The target is archaeal elongation factor 1-beta, a nucleotide exchange factor in protein synthesis.

Target sequence: MGKVAAVYNMVPESPEINPEDIVKAIPSVLPDGVGVNNVVIKPFAFGLKIIEVTCIMDDAAGIIEKLEEALRSIPNVQSVENTMVTLI

Starting design, a helical minibinder of 92 residues: SSEPLTPEERKEWRKKVRKIERRLKKKVREITGDEQYDLLVDALMAYVSYGAVKPGEFGDELEEQIREGFKEHEKIWDLVLREMKEFFKENQ

The site spans several strands of the target and their adjoining loops. Val11, Phe44, Phe46, Leu48 and Ile50 offer hydrophobic surface, while Asn9, Glu13, Ser14, Gln78, Ser79 and Glu81 supply polar groups. The starting design, which is the first lead, meets this site mainly through helix 2. All structures and binding outcomes here are computed rather than measured.

## Trial 1: L40I and Y50R

Binder Leu40, in helix 2, rests on target Phe44, and binder Tyr50, in a loop, lies against target Ser14 and Glu16. With L40I and Y50R together, predicted binding moves downward. The variant cannot be placed reliably on the target, and neither change can be blamed separately.

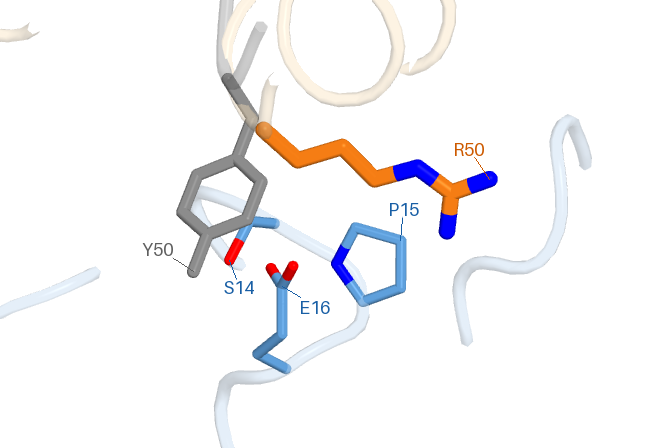
Y50R beside target Ser14, Pro15 and Glu16, with the old side chain gray, the new one orange and target residues blue. Each close-up shows one of several predicted models, with close polar atoms joined by dashes; the text counts only contacts that most of the models share.

## Trial 2: D42E

D42E lengthens an acidic side chain in helix 2 that hydrogen-bonds to target Ser79. Predicted affinity worsens. The new contacts are uncertain, but the extra methylene may push the carboxylate out of hydrogen-bonding position.

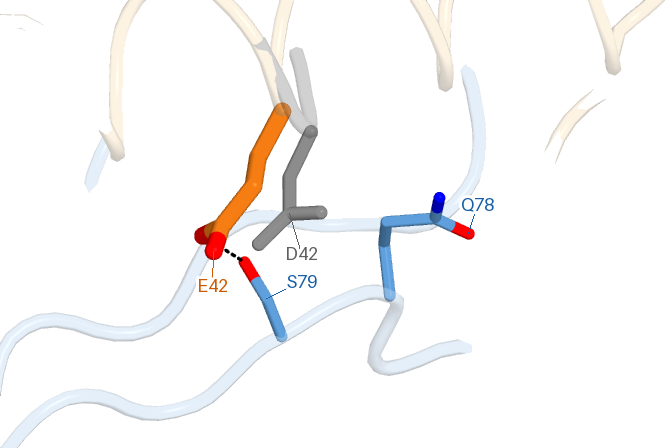
D42E with target Gln78 and Ser79.

## Trial 3: L40G

L40G removes the side chain resting on target Phe44. If this change is made, the current lead is expected to remain the better binder. No dependable pose emerges, but glycine probably sacrifices both hydrophobic contact and helix stability.

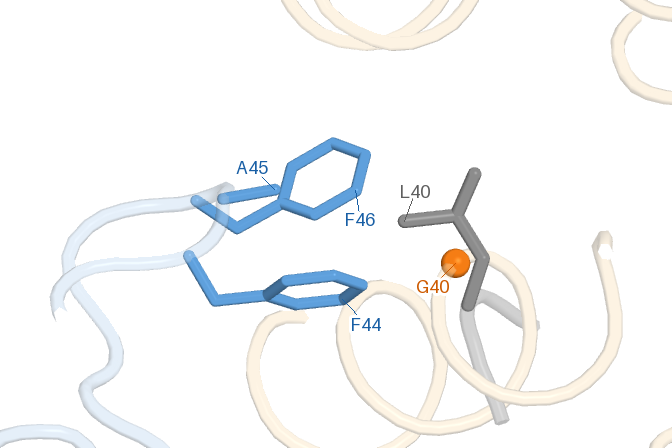
L40G with target Phe44, Ala45 and Phe46.

## Trial 4: A46Q

Binder Ala46, in helix 2, sits against target Glu13 and Gln78. With A46Q in place, modelled binding is weaker than for the current lead. The bound geometry is unresolved, though a space suited to a methyl group may be too tight for glutamine.

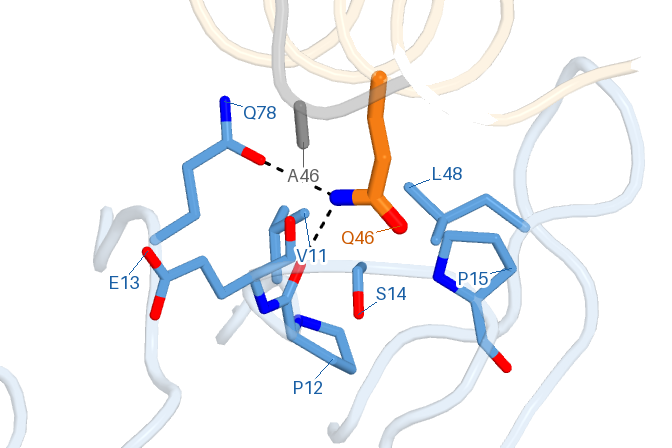
A46Q with target Val11, Glu13, Leu48, Gln78 and their neighbors.

## Trial 5: L39F

Binder Leu39, in helix 2, nestles among target Asn9, Val11, Phe44 and Ile50. After L39F, the binder is predicted to lose affinity. Its placement is uncertain, but a rigid ring plausibly fits here less well than branched leucine.

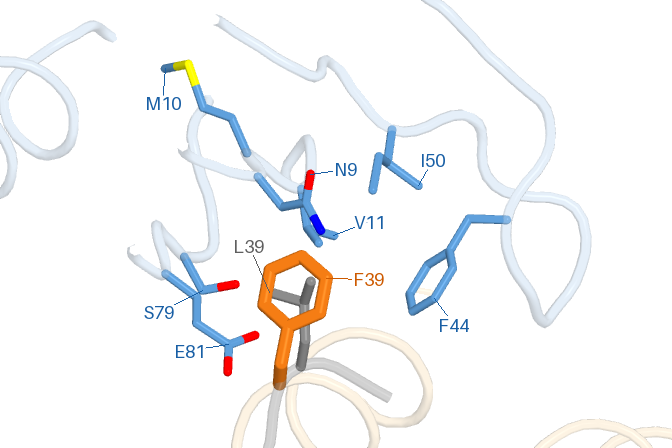
L39F amid target residues including Asn9, Val11, Phe44 and Ile50.

## Trial 6: L44W

L44W enlarges a helix 2 residue that touches target Phe46. Predicted binding shows no clear movement, so the starting design stays. Tryptophan keeps the contact, while binder Gln65 loses Phe46 and binder Tyr50 gains a hydrogen bond to target Glu16. These shifts may offset one another.

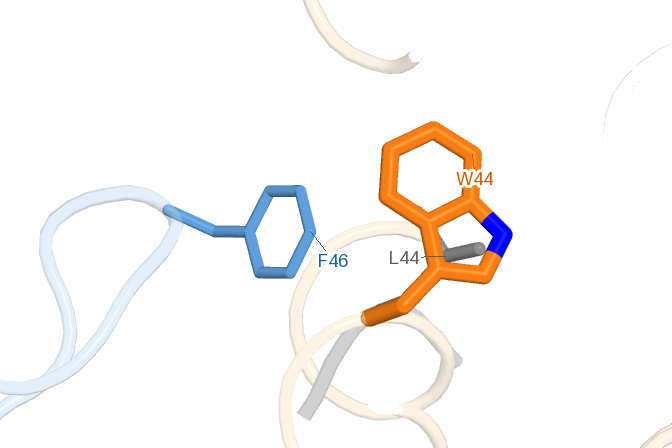
L44W with target Phe46.

## Trial 7: Y50S

Y50S removes the loop's aromatic ring from beside target Ser14 and Glu16. Computed affinity improves, and the variant becomes the current lead. Serine touches only Ser14. A small polar group may suit this polar edge better than a bulky one, consistent with the variant containing Y50R.

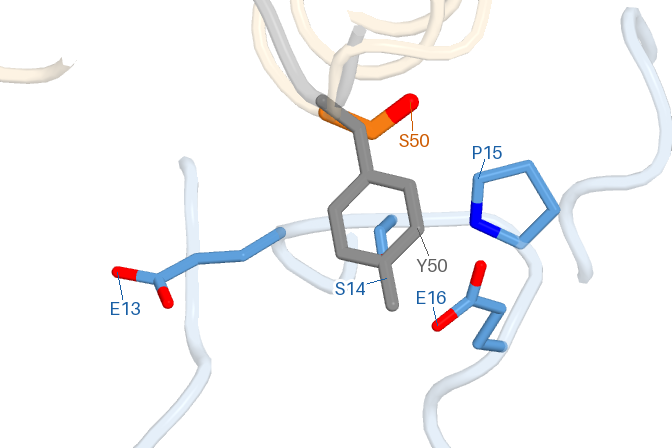
Y50S with target Glu13, Ser14, Pro15 and Glu16.

## Trial 8: D42S and E64R

Binder Asp42 touches target Val11 and hydrogen-bonds to Ser79, but lies near the like charge of Glu81. Binder Glu64, in helix 3, has no steady target contact. If D42S and E64R are introduced, the current lead is predicted to be outperformed, so both are carried forward.

Ser42 keeps the hydrogen bond, binder Lys25 gains a salt bridge to target Glu81, and Arg64 makes no lasting contact. Relief of charge repulsion is a likely reason, although neither change is tested alone.

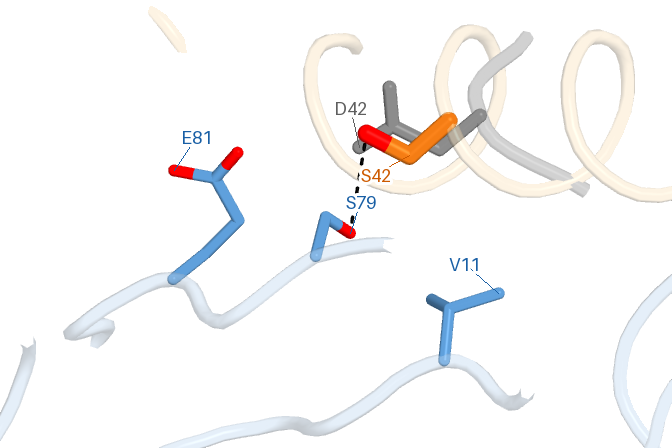
D42S with target Val11, Ser79 and Glu81.

## Trial 9: Q65L and I66F

In binder helix 3, Gln65 leans on target Phe46 and Ile66 only grazes it. With Q65L and I66F in place, predicted binding is weaker than for the current lead. Both replacements keep similar contacts, but binder Phe70 loses Phe46, suggesting disturbed packing around that ring.

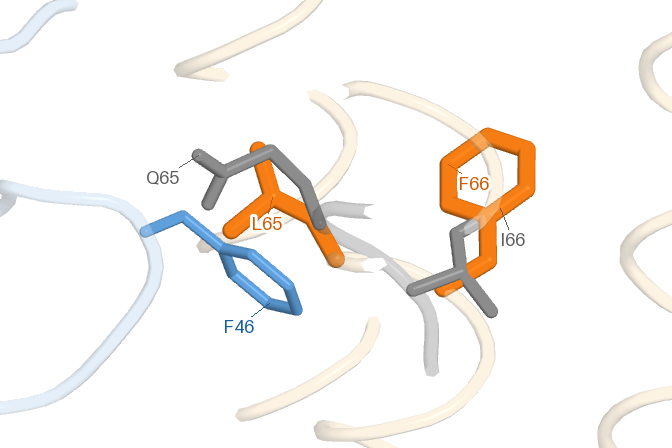
Q65L and I66F with target Phe46.

## Trial 10: E21R and A46Y

Binder Glu21, in helix 1, hydrogen-bonds to target Gln78, while Ala46 fits against target Glu13, Leu48 and Gln78. After E21R and A46Y, the binder shows a large predicted loss in affinity. No trustworthy pose is available. Crowding at binder position 46 would agree with A46Q, but replacing Glu21 may also contribute.

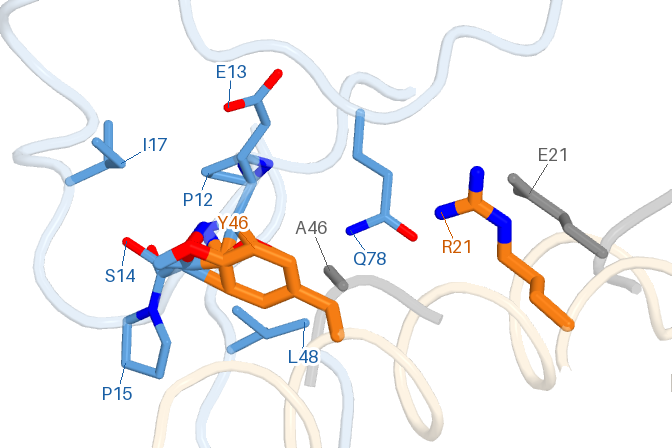
A46Y and E21R with target Glu13, Leu48, Gln78 and nearby residues.

## Trial 11: M45A

M45A shortens a helix 2 residue that just brushes target Gln78. Predicted binding moves upward, and the change is kept. Alanine's contact is equally marginal, so the contacts do not explain the gain, though its strong helix preference may help.

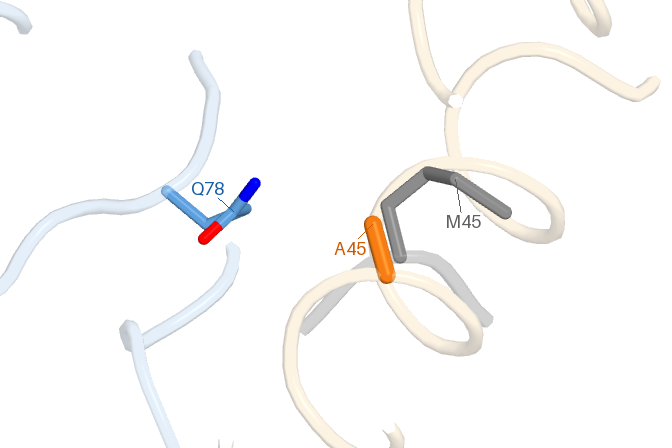
M45A with target Gln78.

## Trial 12: E35P

E35P replaces a helix 2 glutamate that has no persistent target contact. Computed affinity is maintained, and the current lead stays. Proline also makes no steady contact, and binder Leu40 loses a contact with target Phe46 at little apparent cost.

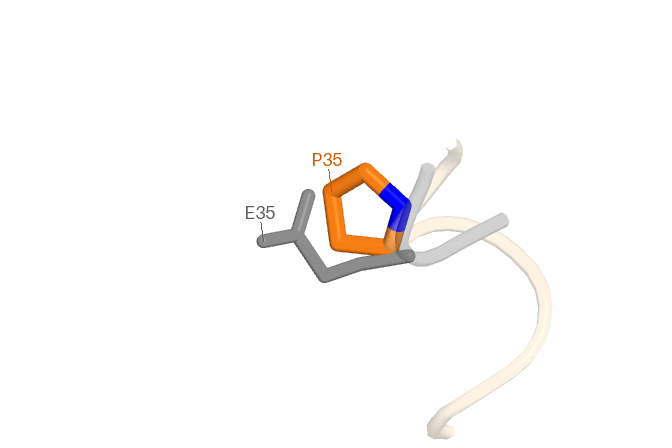
E35P, with no target residue close enough to be drawn.

## Trial 13: K25H and S42T

Binder Lys25, in helix 1, forms a salt bridge with target Glu81, and Ser42 hydrogen-bonds to target Ser79. If K25H and S42T are made, the current lead is expected to be the better binder by far.

His25 has no steady partner, and Thr42 touches target Val11 without the hydrogen bond. Binder Tyr47 gains target Pro15, but binder Arg18, Glu21 and Leu39 lose their respective contacts with Glu13, Gln78 and Ile50. Losing several polar links probably drives the result, though each change's share is unknown.

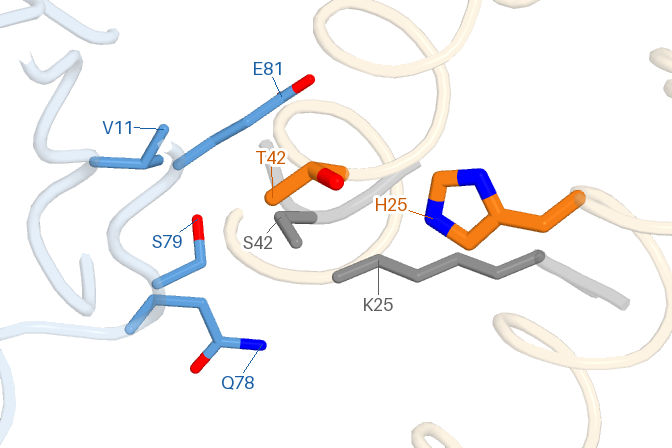
S42T and K25H with target Val11, Gln78, Ser79 and Glu81.

## Trial 14: E35P and W77R

E35P returns alongside W77R in helix 4, and neither original residue steadily touches the target. With both in place, modelled binding is stronger than for the current lead, and both are kept.

Pro35 now meets target Thr83, while Arg77 has no steady contact. Binder Arg29 gains a salt bridge to Glu81, Lys25 a hydrogen bond to Ser79, and Glu21 packing against Gln78. Binder Leu40 and Ser50 lose Phe46 and Ser14, respectively. Since E35P alone is neutral, W77R seems to matter, alone or in combination, perhaps by shifting the helices or adding positive charge toward an acidic target.

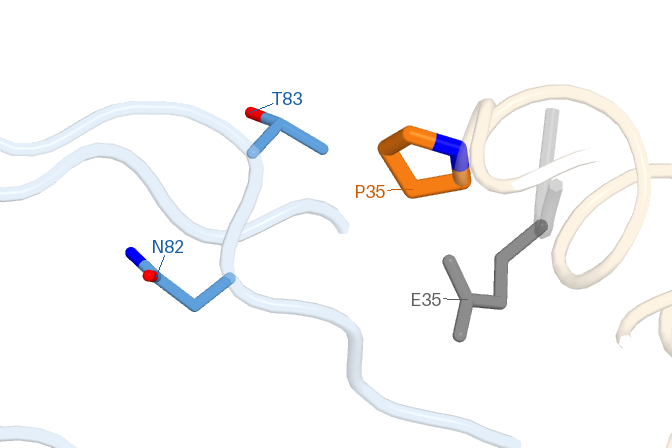
E35P with target Asn82 and Thr83.

## Trial 15: D38H

Binder Asp38, in helix 2, touches target Glu81 despite their like charges. After D38H, predicted affinity is on a par with the current lead, which is retained. Histidine hydrogen-bonds to Glu81, and binder Ser50 regains Ser14. However, binder Arg29 loses its salt bridge and Ala43 loses target Phe46, possibly cancelling the benefit.

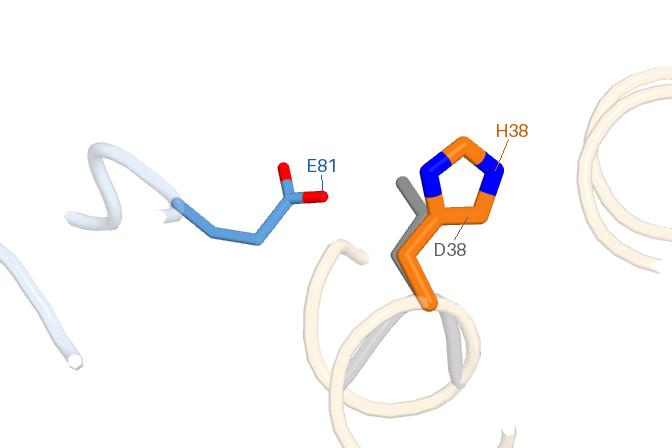
D38H with target Glu81.

## Trial 16: L39Y

L39Y replaces the leucine now lying against target Asn9, Phe44, Ile50 and Glu81. Predicted binding moves sharply downward. Tyrosine retains only Phe44 and Ile50, and binder Lys25, Arg29 and Pro35 lose their respective links to Ser79, Glu81 and Thr83. Together with L39F, this suggests that an aromatic ring here keeps the binder from seating closely.

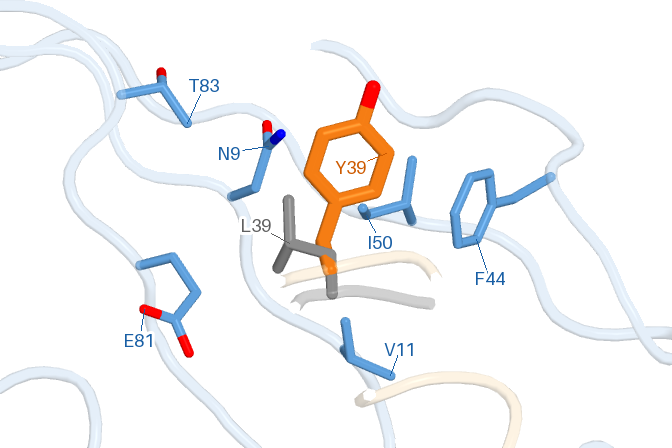
L39Y with target Asn9, Val11, Phe44, Ile50, Glu81 and Thr83.

## The final design

The best design comes from trial 14 and carries E35P, D42S, M45A, Y50S, E64R and W77R. It is predicted to bind far better than the start, with a confidently modelled interface.

Final sequence: SSEPLTPEERKEWRKKVRKIERRLKKKVREITGDPQYDLLVSALAAYVSSGAVKPGEFGDELERQIREGFKEHEKIRDLVLREMKEFFKENQ

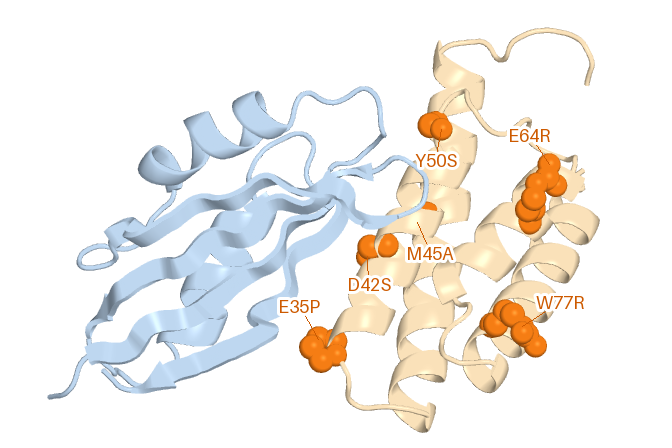
The final complex, with the target pale blue, the binder pale orange and side chains that differ from the start as orange spheres.

The predictions favor a hydrophobic center in which binder Leu39, Leu40 and Ala43 cover target Phe44, while Ala43, Leu44, Tyr47, Gln65 and Phe70 surround target Phe46. Small side chains are preferred nearby, with alanine at binder positions 45 and 46 and serine at 50. Serine also appears suited to position 42, where it hydrogen-bonds to target Ser79 without repelling Glu81.

Helix 1 supplies the polar complement, with Arg18 pairing with target Glu13, Glu21 with Gln78, and Lys25 and Arg29 with Glu81. The predictions disfavor aromatic rings at binder position 39, glycine at 40, glutamate at 42 and bulk at 46, as well as paired changes that disrupt these polar links or the packing around target Phe46.